# Antibody replacements against a DciA family protein

The target was a DciA family protein from Ottowia thiooxydans.

Target sequence: MQTYRRSTSVSLLQAVEGAPTLSHLSHLASQSAVRLALIRPLMPKLLQAAVQAGALEEGSWCLLVPNSAAAAKLRQMTPSLLEVLQARGHPVEKLRIKIITTTGQPGFRR

Starting antibody Fv, with the heavy and light chains each numbered sequentially: VH: EVQLVQSGAEVKKPGESLKISCKGSGYTFTDYTIHWVRQAPGQRLEWMGSIIVRTGKPAYNQKFKDRFVFSLDTSVSTAYLQISSLKAEDTAVYYCARETLFVMAYWGQGTTVTVSS VL: DIQMTQSPSSVSASVGDRVTITCSASQGEYADFNWYQQKPGKAPKLLIYHDTNLQSGVPSRFSGSGSGTDFTLTISSLQPEDFATYYCQYSDDSTRTFGGGTKLEIK

Computed backbone of the complex, before any changes:
Amino acid sequence: MQTYRRSTSVSLLQAVEGAPTLSHLSHLASQSAVRLALIRPLMPKLLQAAVQAGALEEGSWCLLVPNSAAAAKLRQMTPSLLEVLQARGHPVEKLRIKIITTTGQPGFRR
Amino acid sequence: EVQLVQSGAEVKKPGESLKISCKGSGYTFTDYTIHWVRQAPGQRLEWMGSIIVRTGKPAYNQKFKDRFVFSLDTSVSTAYLQISSLKAEDTAVYYCARETLFVMAYWGQGTTVTVSS
Amino acid sequence: DIQMTQSPSSVSASVGDRVTITCSASQGEYADFNWYQQKPGKAPKLLIYHDTNLQSGVPSRFSGSGSGTDFTLTISSLQPEDFATYYCQYSDDSTRTFGGGTKLEIK
């Protein structure tokens, strides 16, 4: 049997007993936004304008960027950003970077 | 503690070559970019360029794209600046610096190079 | 490329004084500005990065401000250890350019 559940998702049994509420999902979104607010001012101006907050799941935090050049810059900063987040009481175990482009539209280039 | 320790002072003649080392410790060497900065006697700081340690890709200030080569030996956490065909105007203190958040946050102690006939 | 004007080139001041140093770049809409302190025979030390952020371990009497192409480093109450040369630095994706420096001397 094939499962498409994410490794960080609740198990089938837990999903039946404790499915996330809208309040829980709103809290996770707020936690992601708080983390981005802490580190965005530390970035170079051009990267500040391009980065968006993504999902925060069990210590794995996603940041969204418009193209591969922005992703490369953000990857170079990742060790420093994780250190700052730890020092400010909002630790993240892993930073994931995803490039967001829409079908038929080119991504941001630098 | 993050430290960058550079090789000692050099006295050279025009036309010779030299290689300055910069050894990083107290951090994961491959996680950060290394910059090189020159300061001639009594002059301002000059950015020479950088090298991304993870990829080995250098980027040079146009002024320094000839005769200056950045390189690495990650097995000993060391960055190198090689200067060939030395000229009197290459007399300067040369610094390495580790990038944090795209700014030069940690600096080596500097390497004094004197080029004279 | 980028032209940097840092002023004054030198300033004489007393302990406790408020000191301002200015830096102007020929362009800088999408650039960041950093400030360094350098004492004789020593490597530069980062004070302020990306316009206004105070580097860890730097006293709060140091602050950066400005916008566009004009930026200012302020020392609100000068201490004996602050007598040094100060450099601003323009930074963008491809280049870094230092200002000419400001020597801060005891009066």
């Amino acid at each position: 049997m094939q499962t498409y559940r994410r490794s960080t998702s609740v198990s089938l049994l837990q999903a039946v007993e404790g499915a996330p509420t809208l309040s829980h999902l709103s809290h996770l979104a707020s936690q992601s936004a708080v983390r981005l607010a802490l580190i965005r001012p530390l970035m170079p101006k051009l990267l500040q304008a391009a980065v968006q907050a993504g999902a925060l799941e069990e210590g794995s935090w996603c940041l969204l960027v418009p193209n591969s050049a922005a992703a490369a810059k953000l990857r170079q900063m990742t060790p420093s950003l994780l250190e700052v987040l730890q020092a400010r009481g909002h630790p993240v175990e892993k930073l994931r970077i995803k490039i967001i482009t829409t079908t038929g539209q080119p991504g941001f280039r630098r | 503690e993050v430290q960058l320790v550079q090789s000692g002072a050099e006295v050279k003649k025009p036309g010779e070559s030299l290689k300055i080392s910069c050894k990083g410790s107290g951090y994961t060497f491959t996680d950060y970019t290394i910059h090189w900065v020159r300061q001639a006697p009594g002059q301002r700081l000059e950015w020479m360029g950088s090298i991304i340690v993870r990829t080995g890709k250098p980027a040079y200030n146009q002024k320094f794209k000839d005769r200056f080569v950045f390189s690495l030996d990650t097995s000993v956490s060391t960055a190198y600046l090689q200067i060939s065909s030395l000229k009197a105007e290459d007399t300067a203190v040369y610094y390495c610096a580790r990038e944090t958040l795209f700014v030069m946050a940690y600096w080596g102690q500097g390497t004094t190079v004197t080029v004279s006939s | 490329d980028i032209q940097m004007t840092q002023s004054p080139s030198s300033v004489s001041a007393s302990v406790g004084d408020r000191v301002t140093i200015t830096c102007s770049a020929s362009q800088g809409e999408y650039a960041d500005f950093n400030w360094y302190q350098q004492k004789p025979g020593k490597a530069p030390k980062l004070l302020i990065y990306h316009d206004t952020n105070l580097q860890s371990g730097v006293p709060s009497r140091f602050s950066g401000s400005g916008s566009g192409t004009d930026f200012t480093l302020t020392i609100s109450s000068l201490q004996p250890e602050d007598f040094a040369t100060y450099y601003c630095q323009y930074s963008d994706d491809s280049t870094r350019t230092f200002g000419g420096g400001t020597k801060l001397e005891i009066k």

All structures and effects on binding described here were predicted by computer, and none was measured.

## Heavy-chain loops and light CDR1

The first mutant paired heavy L101R with heavy F102I, and predicted binding was greatly reduced. Heavy Leu101 had rested against target Leu42, Met77, Ser80 and Leu81, and heavy Phe102 against target Pro44, Lys73, Gln76 and Met77. The mutant could not be placed reliably. Putting a charged arginine into such hydrophobic surroundings was a plausible cause, although the branched isoleucine may also have fitted poorly. The starting antibody remained the working design.

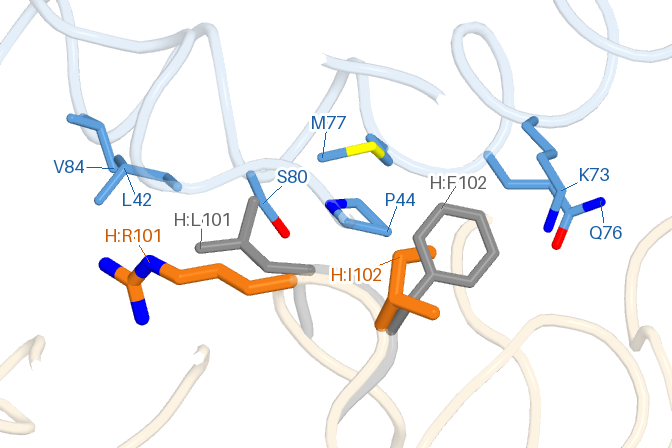
Heavy L101R and F102I are laid onto the earlier pose near target Leu42, Pro44, Gln76 and Met77, with old side chains gray, new ones orange and target residues blue. Only one of the repeated predictions is pictured each time, with dashes for its possible hydrogen bonds; the description keeps to bonds found in a majority of the models.

With heavy I52L and light D32N, the modelled interface deteriorated sharply. Heavy Ile52 had only grazed target Gln76, whereas light Asp32 had lain against target Pro44 and hydrogen-bonded to the backbone of target Lys45. No dependable binding arrangement emerged. Losing the acidic group seemed the likelier problem, but the two replacements were not separated.

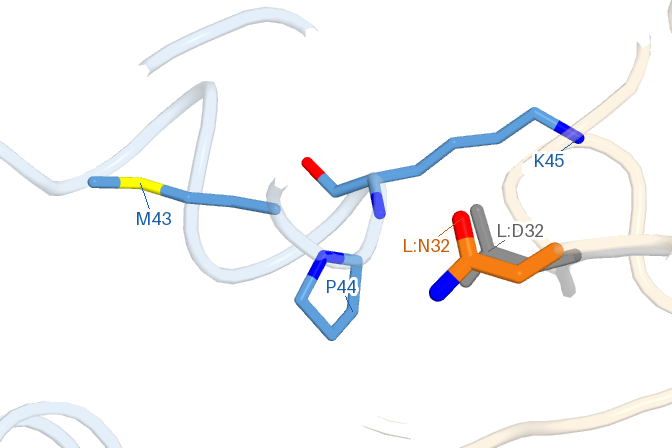
Light D32N is overlaid on the earlier pose beside target Met43, Pro44 and Lys45.

Heavy D31Y left predicted binding essentially unchanged and was not kept. Aspartate and tyrosine both leaned on target Pro79, and the larger ring reached no new partner, which suggested a permissive position.

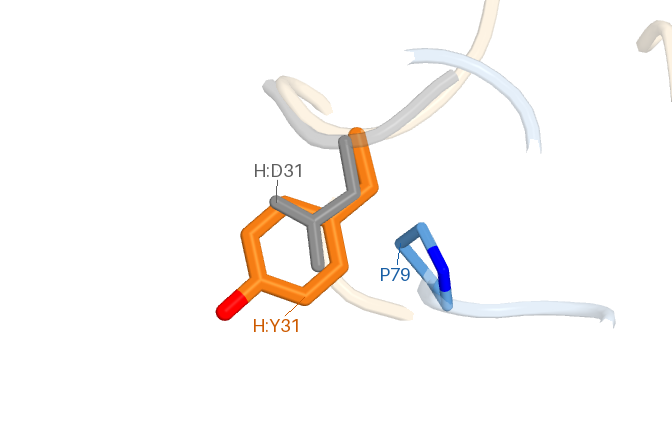
Heavy D31Y is shown next to target Pro79.

Light Y30D was predicted to boost binding, and this mutant became the working design. Both the old and the new side chain touched target Leu46, so the contacts did not explain the gain. Shedding a bulky ring may have let this CDR1 loop settle more comfortably.

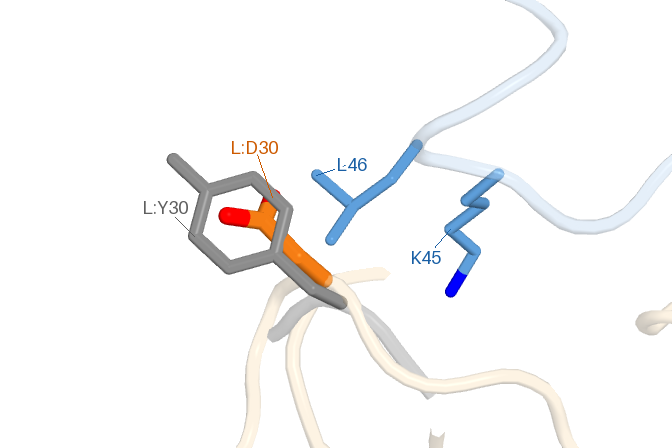
Light Y30D is shown with target Lys45 and Leu46.

## Light CDR2 and the adjoining framework

Predicted binding was much reduced by light H50E. In the working design, light His50 hydrogen-bonded to the backbone of target Leu42 and Met43 while lying against target Met43 and Pro44. With glutamate, the complex had no trustworthy pose. Histidine can donate a hydrogen bond to a backbone carbonyl and offers a flat ring for packing, and a charged glutamate does neither.

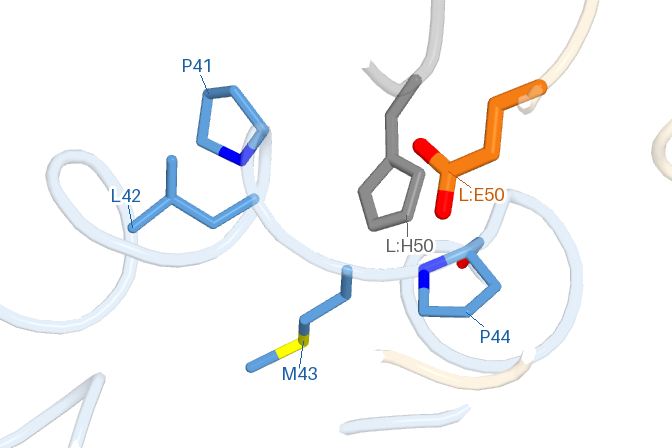
Light H50E is shown beside target Pro41, Leu42, Met43 and Pro44.

The modelled interface also deteriorated severely with light Y49S. Although it belonged to the framework, light Tyr49 pressed directly on target Leu42. The serine mutant could not be positioned with confidence, probably because so small and polar a side chain left that leucine uncovered.

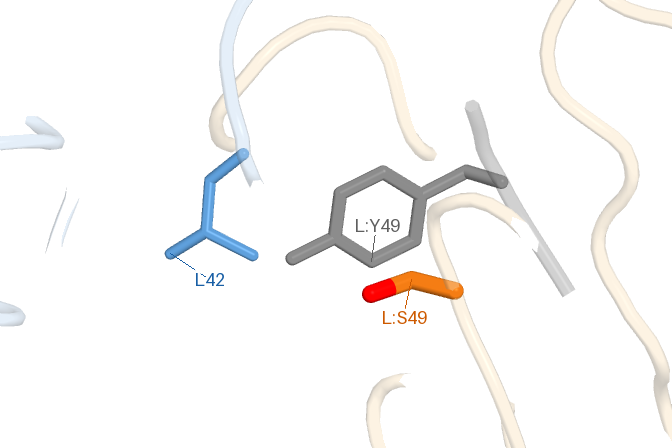
Light Y49S is shown next to target Leu42.

Combining light Y49S with light N53P was predicted to diminish binding greatly. Besides the ring against target Leu42, this removed the light Asn53 side chain that had hydrogen-bonded to the backbone of target Pro41. The pose was again uncertain. Since Y49S alone had been so damaging, the result said little about proline, except that it offered no rescue.

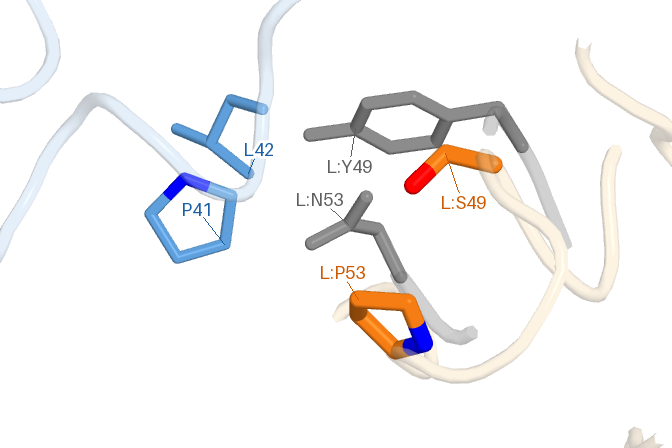
Light Y49S and N53P are shown with target Pro41 and Leu42.

For light H50A, predicted binding was strongly reduced, so the working design kept its histidine. Alanine could supply neither the side-chain hydrogen bonds nor the ring's contact with target Met43 and Pro44, and no reliable complex resulted. Because alanine is neutral, the glutamate result probably reflected the loss of histidine as well as any cost of added charge.

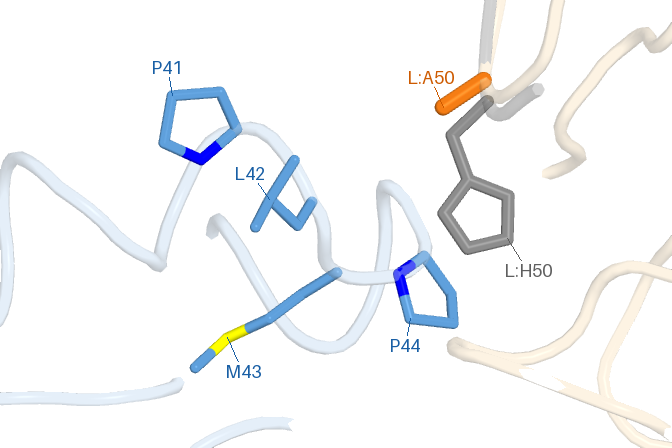
Light H50A is shown beside target Pro41, Leu42, Met43 and Pro44.

## Around target Leu42, Lys45 and Ser80

A mutant carrying heavy T100S and light D32E had about the same predicted binding as the working design and was set aside. Heavy Ser100 hydrogen-bonded to target Ser80, which threonine had only brushed. Light Glu32 kept the aspartate's contacts and added a salt bridge to target Lys45, and heavy Leu101 gained contact with target Leu42. However, light His50 no longer rested on target Met43 and Pro44. These gains and losses may have cancelled, a reminder that a new bond can come with a cost next door.

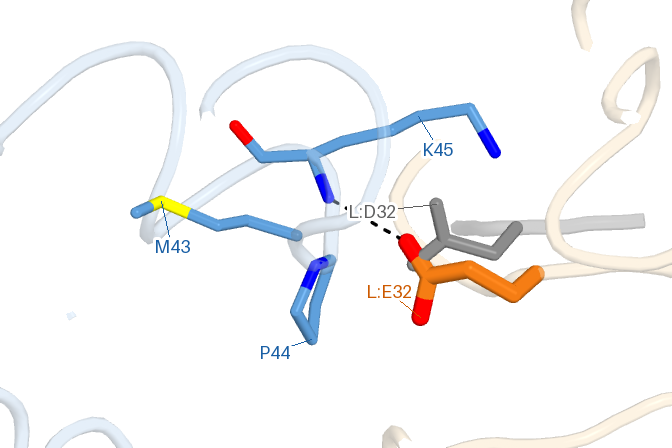
Light D32E is shown with target Met43, Pro44 and Lys45.

Light Y49W was predicted to diminish binding. Tryptophan still covered target Leu42, heavy Leu101 gained contact with that leucine, and heavy Thr33 formed a hydrogen bond to target Gln76. Yet light Asn53 lost its bond to the backbone of target Pro41. The larger ring may have disturbed the local fit, and tyrosine, intermediate in size between serine and tryptophan, was retained.

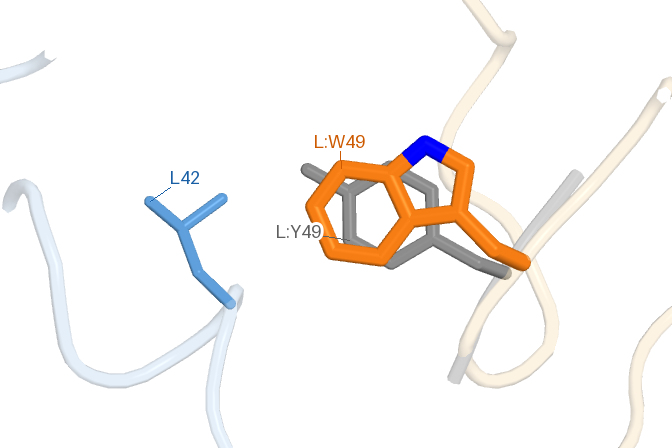
Light Y49W is shown next to target Leu42.

Reversing a charge with light D30K left the modelled interface about as good as before, and aspartate stayed. Lysine still touched target Leu46, while light Asp32 picked up side-by-side contact with target Lys45. Since opposite charges fared alike, the earlier gain at light position 30 more likely came from removing tyrosine than from attraction to target Lys45.

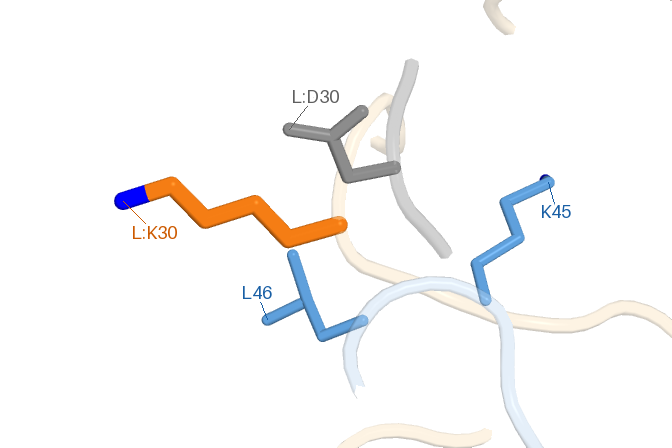
Light D30K is shown with target Lys45 and Leu46.

Under light N53R, the modelled interface deteriorated markedly. Arginine lay against target Leu42 but gave up the asparagine's hydrogen bond to the backbone of target Pro41. It also came close to target Arg88, so repulsion between the positive charges probably added to the loss.

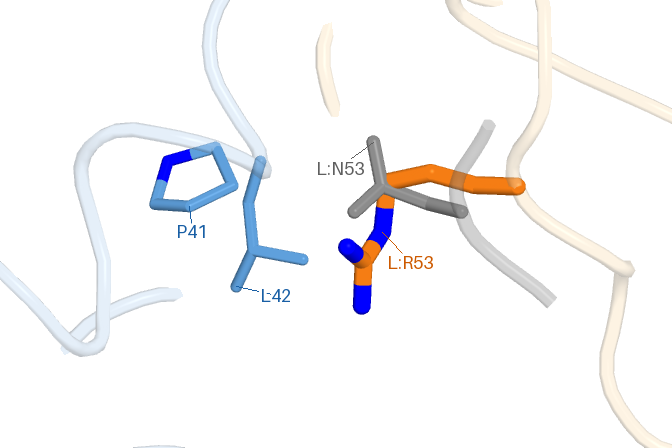
Light N53R is shown with target Pro41 and Leu42.

## Heavy CDR3 and the interface margins

Heavy F102L improved predicted binding and was carried into the working design. Leucine met the same target residues as phenylalanine, namely Pro44, Lys73, Gln76 and Met77, and light Asp32 gained packing against target Lys45. A smaller, more flexible hydrophobic side chain may have seated the loop better, although the contacts did not establish this. The position evidently had no need of an aromatic ring.

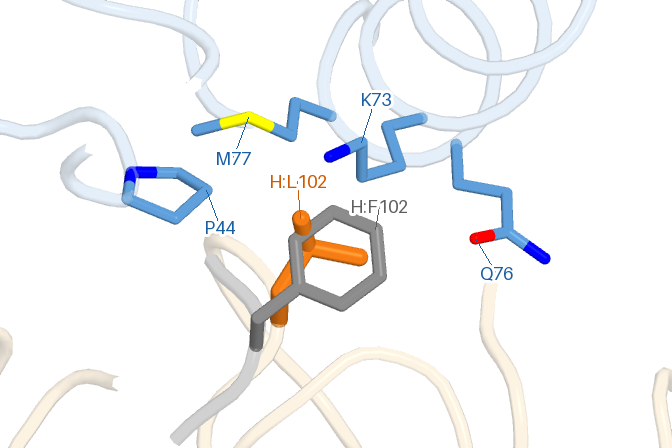
Heavy F102L is shown among target Pro44, Lys73, Gln76 and Met77.

The modelled interface improved with heavy T100N and light R96K together, and both joined the working design. Heavy Asn100 turned a glancing contact with target Ser80 into a hydrogen bond, while neither arginine nor lysine at light position 96 touched the target consistently. The new bond was a tempting explanation, but serine had made one too in a mutant with no net gain. An indirect effect of the light-chain replacement remained possible, so the credit belonged to the pair.

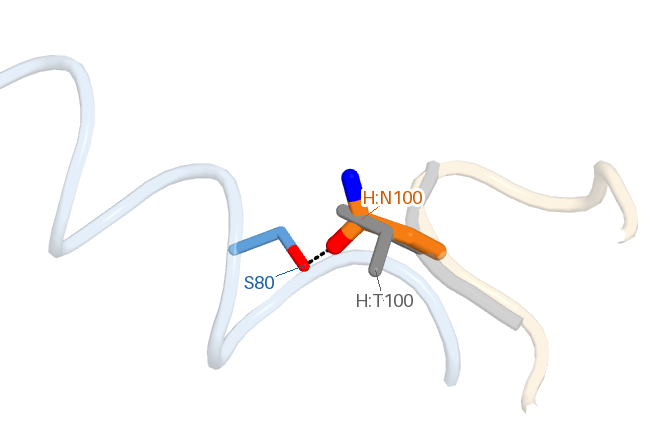
Heavy T100N is shown next to target Ser80.

Light E29L made no appreciable difference to predicted binding and was not adopted. Glutamate and leucine each only skimmed target Lys45, so the position was probably too peripheral for its chemistry to matter.

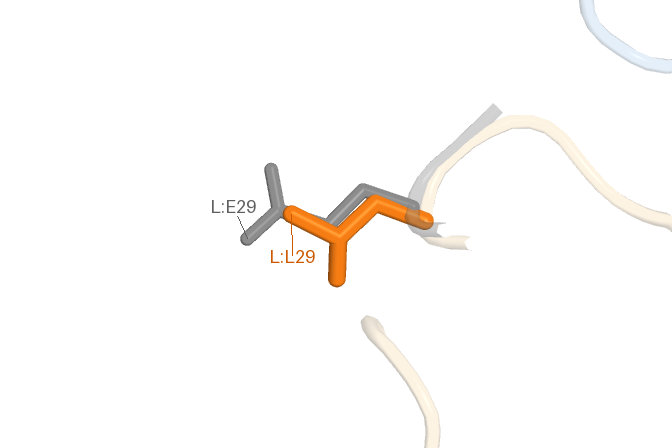
Light E29L is shown with no target residue near enough to draw.

Predicted binding was likewise unchanged by heavy I52S, and isoleucine stayed. Neither side chain held a lasting contact with the target. This tolerance added to the suspicion that light D32N had harmed the earlier double mutant, although heavy I52L was never tested alone.

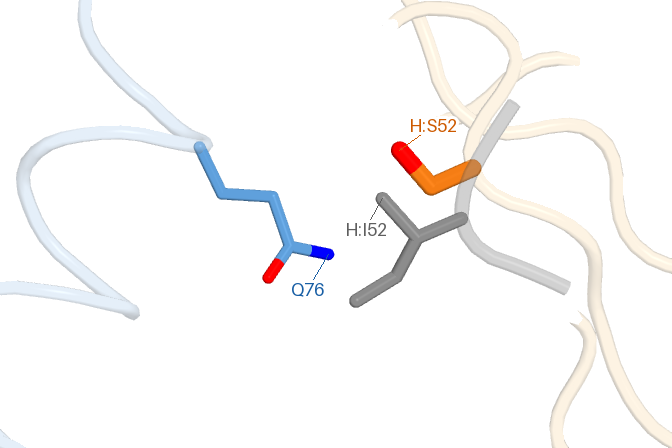
Heavy I52S is shown near target Gln76.

## The whole interface

The best design carried heavy T100N and F102L with light Y30D and R96K. Its predicted binding was greatly improved over the starting antibody, and its interface was modelled with confidence.

Final sequences: VH: EVQLVQSGAEVKKPGESLKISCKGSGYTFTDYTIHWVRQAPGQRLEWMGSIIVRTGKPAYNQKFKDRFVFSLDTSVSTAYLQISSLKAEDTAVYYCARENLLVMAYWGQGTTVTVSS VL: DIQMTQSPSSVSASVGDRVTITCSASQGEDADFNWYQQKPGKAPKLLIYHDTNLQSGVPSRFSGSGSGTDFTLTISSLQPEDFATYYCQYSDDSTKTFGGGTKLEIK

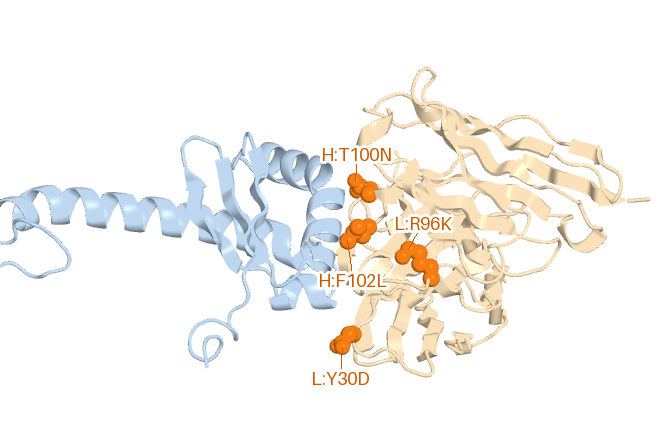
The final complex is shown with the target pale blue, the antibody pale orange and the side chains that differ from the start as orange spheres.

The predictions favored hydrophobic residues at the tip of heavy CDR3, with Leu101 against target Leu42, Met77 and Leu81, and leucine over phenylalanine at heavy position 102. Beside them, heavy Asn100 offered a polar partner for target Ser80, though it was favored only in company with light Lys96.

Along target Pro41 to Pro44, the preferred light-chain residues were Tyr49 to cover the leucine, His50 for ring packing and backbone hydrogen bonding, and Asn53 for another backbone bond. Acidic light-chain residues surrounded the target's lysines: Asp32 and Asp51 met Lys45, and Asp93 met Lys73, although the salt bridges from light Asp51 and Asp93 were never tested by replacement. Light position 30 did better with either aspartate or lysine than with tyrosine, while heavy 31, heavy 52 and light 29 each tolerated a very different side chain.

The predictions argued against replacing light His50, shrinking or enlarging light Tyr49, and placing a positive charge at light position 53 near target Arg88. With less certainty, because those replacements came in pairs, they also discouraged a charge at heavy position 101 and the loss of the acid at light position 32.